Mutating a nanobody against a DUF370 domain-containing protein

The nanobody covered a surface of helices, strands and loops, where nonpolar side chains lay beside charged ones. This target was a DUF370 domain-containing protein from a Candidatus Fermentithermobacillaceae bacterium. All structures and outcomes here came from computation, and none was measured in an assay.

Target sequence: MAPWIPLDSGHVIHEGDIVAVIDWTQGKASRANRELVSYARAHGFLIEEGNDPKSLVLTRDKVFLLRASTRSIRKKMDRT

Starting nanobody: DVQLVESGGGLVQAGGSLRLSCAASGFTLGSYLMYWGRQAPGKGREWVSGISSYDGETAYASSVKGRFTISRDNAKNTLYLQMNNLKPEDTALYYCVKVVLYVDGSSLDVYPKEYWGQGTQVTVSS

A model of the two together, with the target as the first chain:
Amino acid sequence: MAPWIPLDSGHVIHEGDIVAVIDWTQGKASRANRELVSYARAHGFLIEEGNDPKSLVLTRDKVFLLRASTRSIRKKMDRT
Amino acid sequence: DVQLVESGGGLVQAGGSLRLSCAASGFTLGSYLMYWGRQAPGKGREWVSGISSYDGETAYASSVKGRFTISRDNAKNTLYLQMNNLKPEDTALYYCVKVVLYVDGSSLDVYPKEYWGQGTQVTVSS
């Protein structure tokens, strides 16, 4: 059974593919990370959930903006 | 050492077909986001089609959707672009591109780094 994180959008993130989990709350994303999201959107590898994302999650080939907080994401990754 | 070598370009009449190949070395092609880009004379670079490593999900620019098909052969470490119903507007230098997301451990800033091949010329005559 491979660990994965289901998303509201129906997409699934395999836990082993996650490179970084970064806070996106409060609109304080760095300029670099705002530019990354624009790049990912333009190149078809951005997955966005809803209107008020709280976390930026990276794999090697996709960028996710998720409604779940970084704490919630890390909690799912730490389950036993 | 990352290398990307495109081939399969040429001169073709409108309505014709070509298959482009991109032979990759120095990395496992199926492990990364790959895309085809193109640059027409006097214009900027344009994203054409991409394929993700995770599930092989493909995406296309609206100008080529339904006519072009991206694929890969992991055993040959090669990316393909099947181009059908070619139009003069498709005339361009076509590039294979590897994308790596670099995370700065201190700031958590993330940067895309692109590795471009030298390109293969496609010329579509009317």

Numbering runs sequentially along each chain, without an antibody scheme. All mutations were in the binder's CDR loops, and each trial was built on and compared with the best design so far.

1. Against the starting design, Leu108Phe with Asp109Asn was predicted to lose on binding. In CDR3, Asn109 kept the hydrogen bond to target Ser30, but Phe108 gave up leucine's packing against target Ile22. Binder Ser31 also lost its backbone hydrogen bond to target Arg60. Either loss may have mattered.

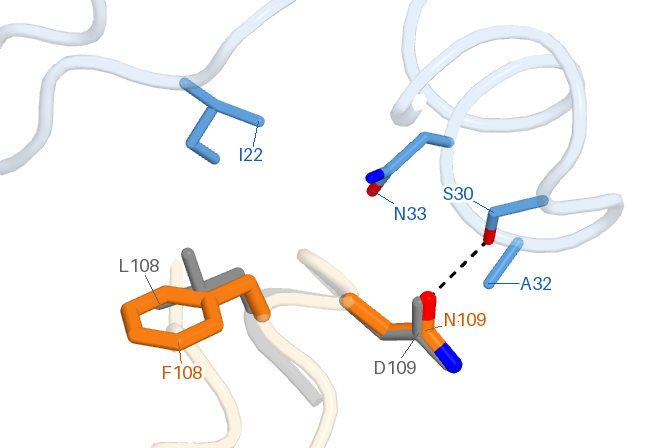
Leu108Phe and Asp109Asn near target Ile22, Ser30, Ala32 and Asn33, with old side chains gray, new ones orange and target residues blue. In every panel, a dashed line is a polar contact in that particular model; the discussion ignores those that don't recur across predictions.

2. Tyr35Phe with Asp109Leu was predicted to reduce affinity sharply. Tyr35 in CDR1 had rested against target His43, and Asp109 had hydrogen-bonded to target Ser30. Both replacements removed polar groups, but the complex could not be modelled reliably, which left the cause open.

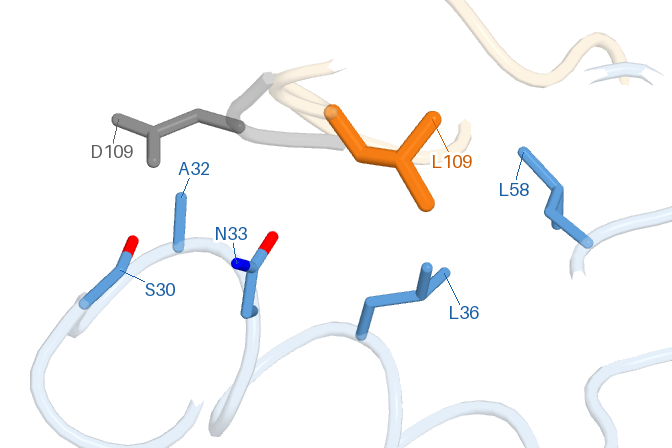
Asp109Leu near target Ser30, Ala32 and Asn33.

3. On this prediction, Leu101Ala with Pro112Ala would have made binding much weaker. In CDR3, Leu101 had grazed target Leu36, Phe45 and their neighbors, while Pro112 had lain against target Tyr39. No dependable pose emerged. Trimming the leucine may have left a gap, although losing proline could also have loosened the loop.

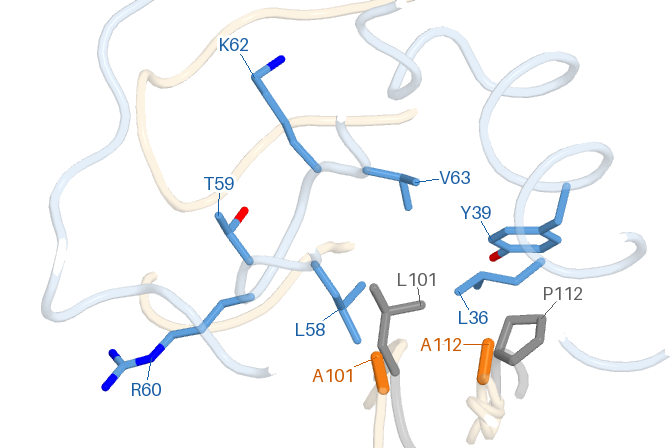
Leu101Ala and Pro112Ala near target Leu36, Tyr39 and Leu58.

4. Tyr54Arg with Tyr102Phe was computed to be favorable for binding. In CDR2, Arg54 traded tyrosine's hydrogen bond to the target Val12 backbone for a salt bridge with target Asp17 and packing against His14 and Asp17. Binder Asp55 also gained a salt bridge to target Lys62. Position 102 in CDR3 made no lasting contact in either form, so charge pairing was a plausible, though unisolated, explanation. Both mutations were carried forward.

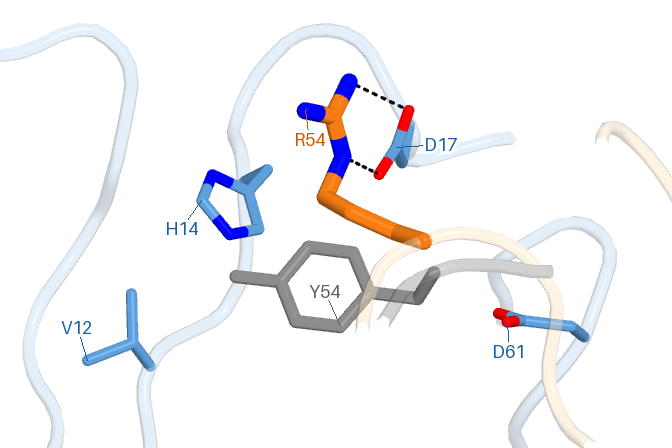
Tyr54Arg near target Val12, His14, Asp17 and Asp61.

5. Against this new best design, Ser31Lys with Leu108Tyr was predicted to lose on binding. Position 31 in CDR1 only brushed target Arg60, before and after. Tyr108 failed to reproduce leucine's contact with target Ile22, and binder Leu101 came away from target Phe45, suggesting poorer nonpolar packing.

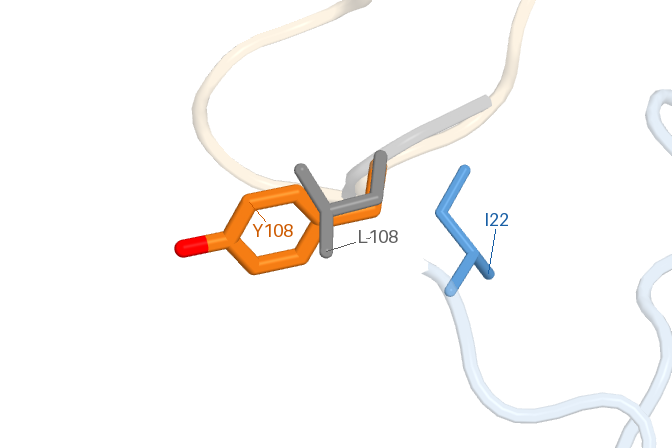
Leu108Tyr near target Ile22.

6. Leu33Pro, Asp109Ala and Tyr111Ile together were predicted to reduce affinity greatly. Leu33 in CDR1 had pressed against target Phe45 and Asp61, while Asp109 and Tyr111 in CDR3 had met target Ala32. Proline restricts the backbone, and alanine cannot make a side-chain hydrogen bond to target Ser30. Without a trustworthy pose, no mutation could be singled out.

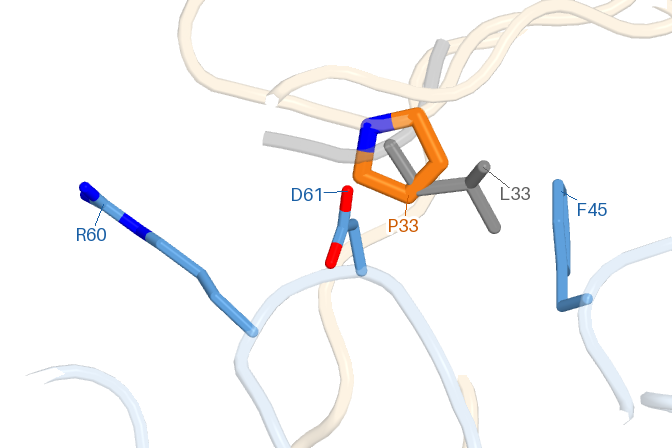
Leu33Pro near target Phe45, Arg60 and Asp61.

7. By the model's estimate, Tyr35Ala with Arg54Tyr would have weakened binding severely, and the binder's placement became uncertain. The pair removed the ring against target His43 and the charge facing target Asp17. Since Tyr54 had been compatible with a defined pose in the starting design, suspicion fell more heavily on Tyr35Ala.

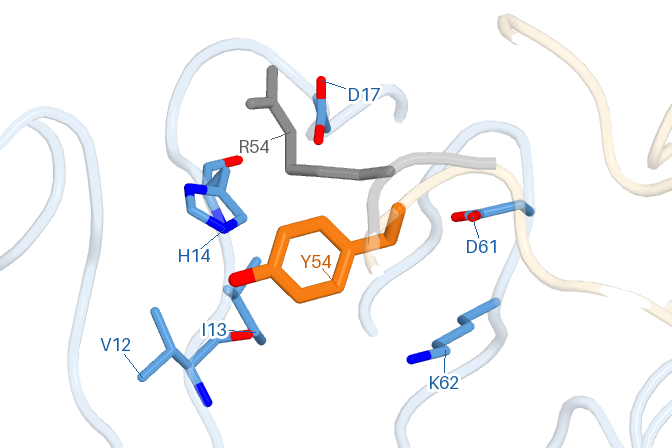
Arg54Tyr, overlaid on the earlier design's pose, near target His14, Asp17 and Asp61.

8. Leu108Gly with Tyr111Trp was computed to be unfavorable. Gly108 retained the backbone hydrogen bond to target Asn33 but had no side chain to reach Ile22, and the larger Trp111 lost steady contact with target Ala32. Binder Leu101 also left target Phe45. New packing of binder Val103 against target Ala20 apparently did not compensate.

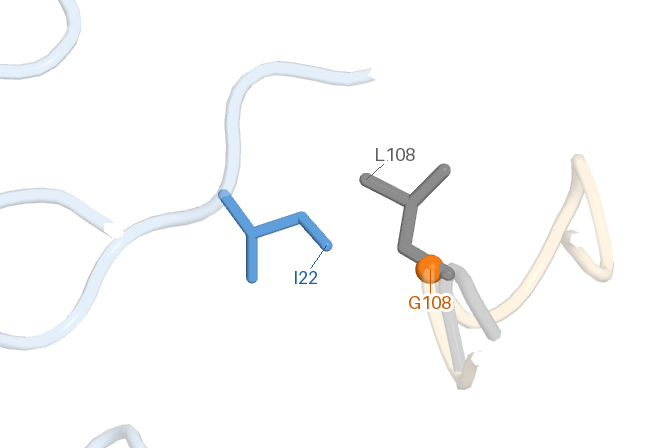
Leu108Gly near target Ile22.

9. Against the best design so far, Leu33Glu with Leu101Ile was predicted to lose heavily, and it gave no reliable complex. Both leucines had touched target Phe45. Glutamate would have brought a negative charge beside that ring and target Asp61, while isoleucine branches closer to the backbone and may have fitted poorly against target Leu58.

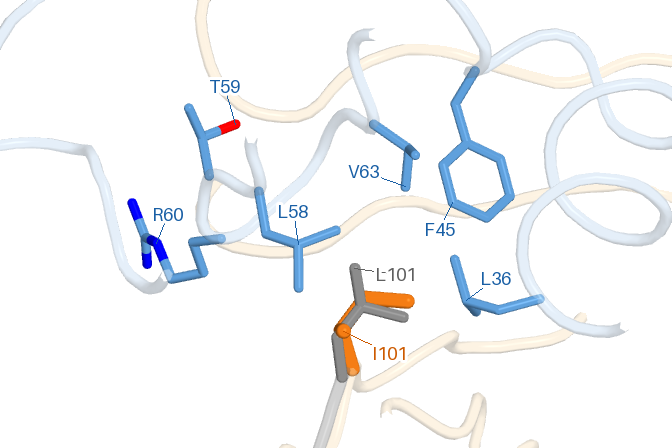
Leu101Ile near target Leu36, Phe45 and Leu58.

10. Ser53Asn with Leu101Phe was predicted to be roughly neutral for affinity. In CDR2, Asn53 kept the backbone hydrogen bond to target Asp61 but lost the one made by serine's side chain. Phe101 preserved packing against target Phe45 and Leu58 and extended it to Leu36 and Arg60. The loss and gain may have cancelled, and neither mutation was kept.

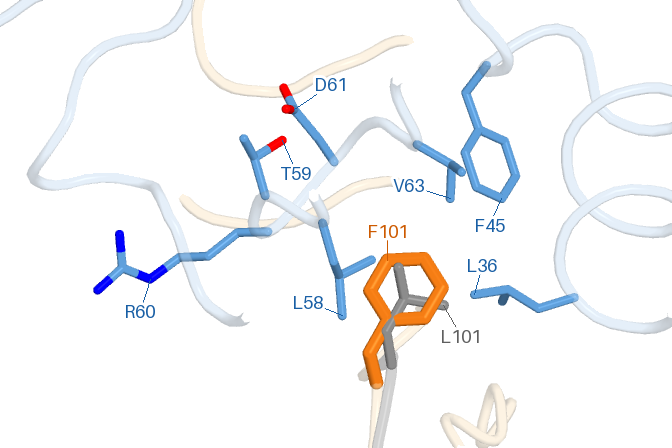
Leu101Phe near target Leu36, Phe45, Leu58 and Arg60.

11. On this prediction, Val99Ile with Leu101Tyr would have made binding weaker. Position 99 in CDR3 merely skimmed target Tyr39 in both forms. Tyr101 reached target Leu36, Leu58, Arg60 and Asp61 but, unlike Phe101, lost Phe45. Its hydroxyl may have made the ring harder to seat in this largely nonpolar patch.

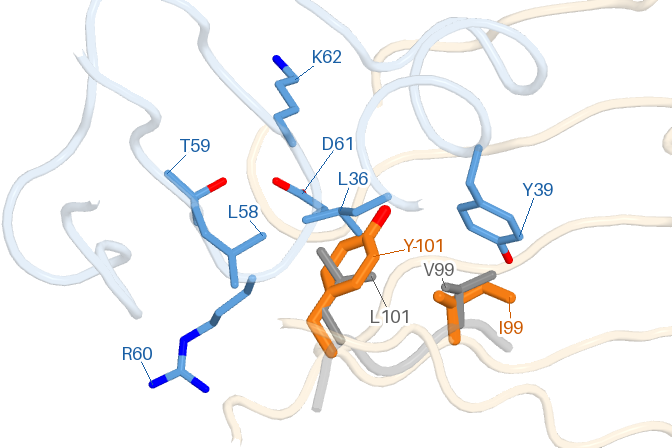
Val99Ile and Leu101Tyr near target Leu36, Tyr39, Leu58 and Asp61.

12. Ser52Asp, Val110Ser and Tyr111His were computed to be highly unfavorable together, leaving no credible pose. Ser52 in CDR2 had touched target Asp61, so aspartate risked repulsion. In CDR3, serine withdrew the nonpolar surface that Val110 had set against target Leu36 and Leu58, and histidine altered the ring at target Ala32. Any of these could have contributed.

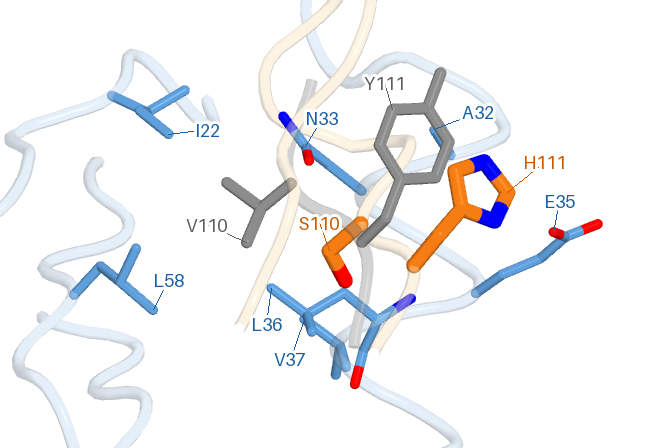
Val110Ser and Tyr111His, overlaid on the earlier design's pose, near target Ala32, Leu36 and Leu58.

13. Against the best design so far, Leu101Arg with Tyr111Leu was predicted to lose by a wide margin. Arginine introduced a charge where leucine had met target Phe45 and Leu58, and Leu111 removed the ring beside target Ala32. Burying a charge is usually costly, but the pose was too uncertain to confirm that explanation.

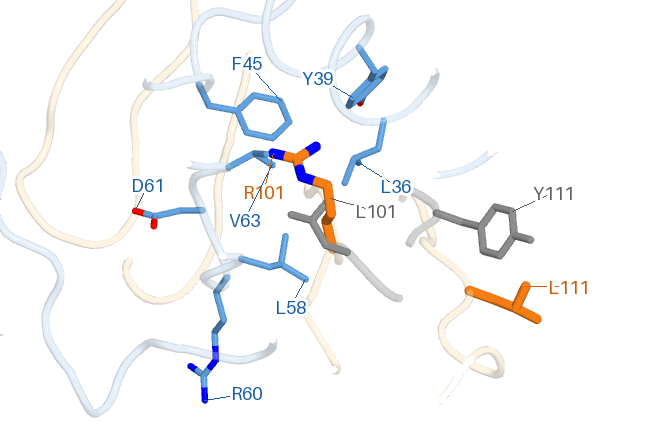
Leu101Arg and Tyr111Leu, overlaid on the earlier design's pose, near target Leu36, Phe45 and Leu58.

14. Tyr35Ile with Glu57Asp was predicted to reduce affinity steeply, again without a settled pose. Isoleucine removed the aromatic partner of target His43. Aspartate kept the charge of Glu57 in CDR2 but may have been too short for its salt bridge to target Lys62.

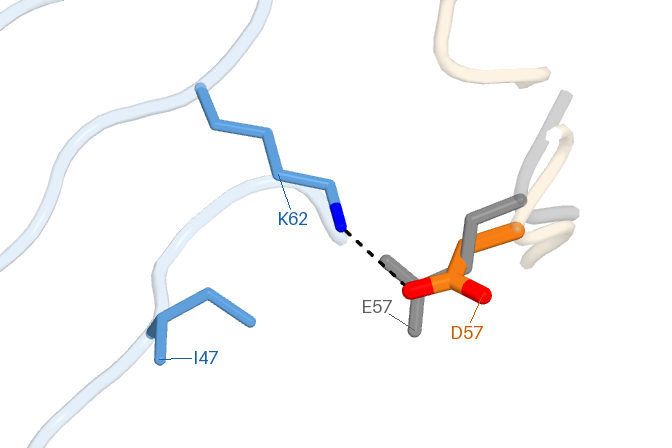
Glu57Asp near target Ile47 and Lys62.

15. As modelled, Ser53Tyr, Leu101Met and Glu114Tyr would have made binding far weaker. Ser53 had hydrogen-bonded to target Asp61, Leu101 had lain against target Phe45 and Leu58, and Glu114 in CDR3 had hydrogen-bonded to target Tyr39. The bulky tyrosines may have disrupted those polar contacts, but no reliable structure showed this.

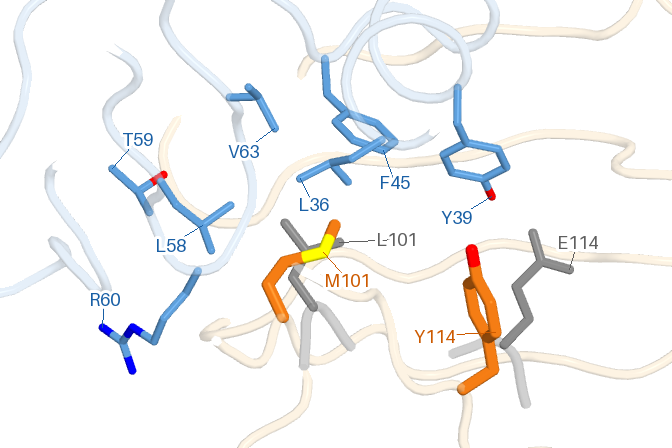
Leu101Met and Glu114Tyr near target Tyr39, Phe45 and Leu58.

16. Ser31Arg, Ser52Ala and Pro112Ala were computed to be favorable together. Ala52 and Ala112 maintained packing against target Asp61 and Tyr39, respectively. Arg31 approached the like-charged target Arg60, and binder Leu108 lost its hydrogen bond to target Asn33, so the direct contacts did not explain the gain. It may have come from binder Arg54 reaching target Trp4 and binder Leu101 reaching target Arg60 and Asp61. All three mutations were kept, and the tolerance of Ala112 pointed toward Leu101Ala as the problem in trial 3.

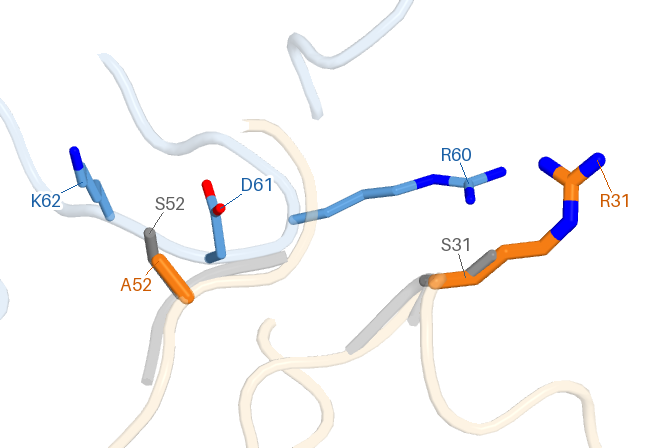
Ser31Arg and Ser52Ala near target Arg60, Asp61 and Lys62.

17. Against this updated design, Ala52Ser with Arg54Leu was predicted to lose on binding. Ser52 made only glancing contact with target Asp61. Leu54 still touched target Asp17 but could not form the salt bridge, and it lost target Trp4 and His14. Binder Leu108 regained its contacts with target Ile22 and Asn33, evidently too little to make up the difference.

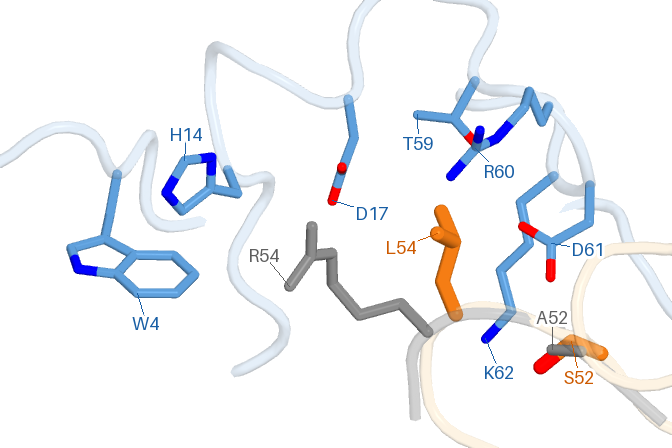
Ala52Ser and Arg54Leu near target Trp4, His14, Asp17 and Asp61.

18. Asp55Phe with Leu108Tyr was predicted to enhance affinity. In CDR2, Asp55 had formed a salt bridge with target Lys62 but also sat near the like-charged Asp61. Phe55 exchanged both interactions for packing against target Trp4 and Val12. Position 108 scarcely reached target Ile22 before or after, so Tyr108 had little packing to forfeit, unlike in trial 5. The new nonpolar contact was the likelier source of the gain, and both mutations were kept.

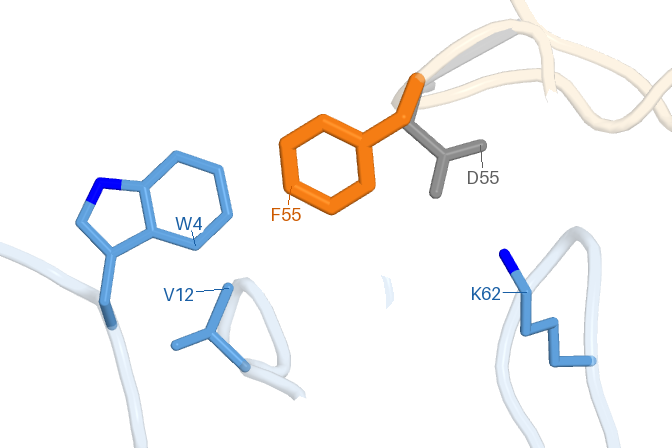
Asp55Phe near target Trp4, Val12 and Lys62.

Trial 18 gave the best design overall, with a confidently modelled interface and far better predicted binding than the start. It carried Ser31Arg, Ser52Ala, Tyr54Arg, Asp55Phe, Tyr102Phe, Leu108Tyr and Pro112Ala.

Final nanobody: DVQLVESGGGLVQAGGSLRLSCAASGFTLGRYLMYWGRQAPGKGREWVSGIASRFGETAYASSVKGRFTISRDNAKNTLYLQMNNLKPEDTALYYCVKVVLFVDGSSYDVYAKEYWGQGTQVTVSS

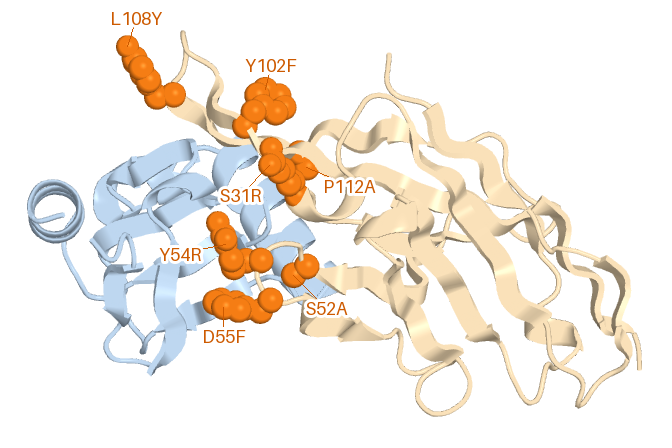
The final complex, with the target pale blue, the binder pale orange and side chains that differ from the start as orange spheres.

Because mutations always came in groups, the preferences of single positions remained inferences. In CDR2, the predictions favored arginine at 54 to pair with target Asp17, and phenylalanine at 55 to cover target Trp4 and Val12. They also favored small residues beside target Asp61, namely Ala52 and the hydrogen-bonding Ser53, with Glu57 reaching target Lys62.

Across target Leu36, Phe45 and Leu58, they favored nonpolar side chains of suitable shape: binder Leu33, Val110 and Leu101, with phenylalanine a possible alternative at 101. The best design also retained Tyr35 against target His43, Tyr111 against target Ala32, and the hydrogen bonds from Asp109 and Glu114 to target Ser30 and Tyr39. The predictions argued against charged residues at binder positions 33, 52 and 101, against replacing Tyr35 or Tyr111, and against giving up Leu108 while it still packed against target Ile22.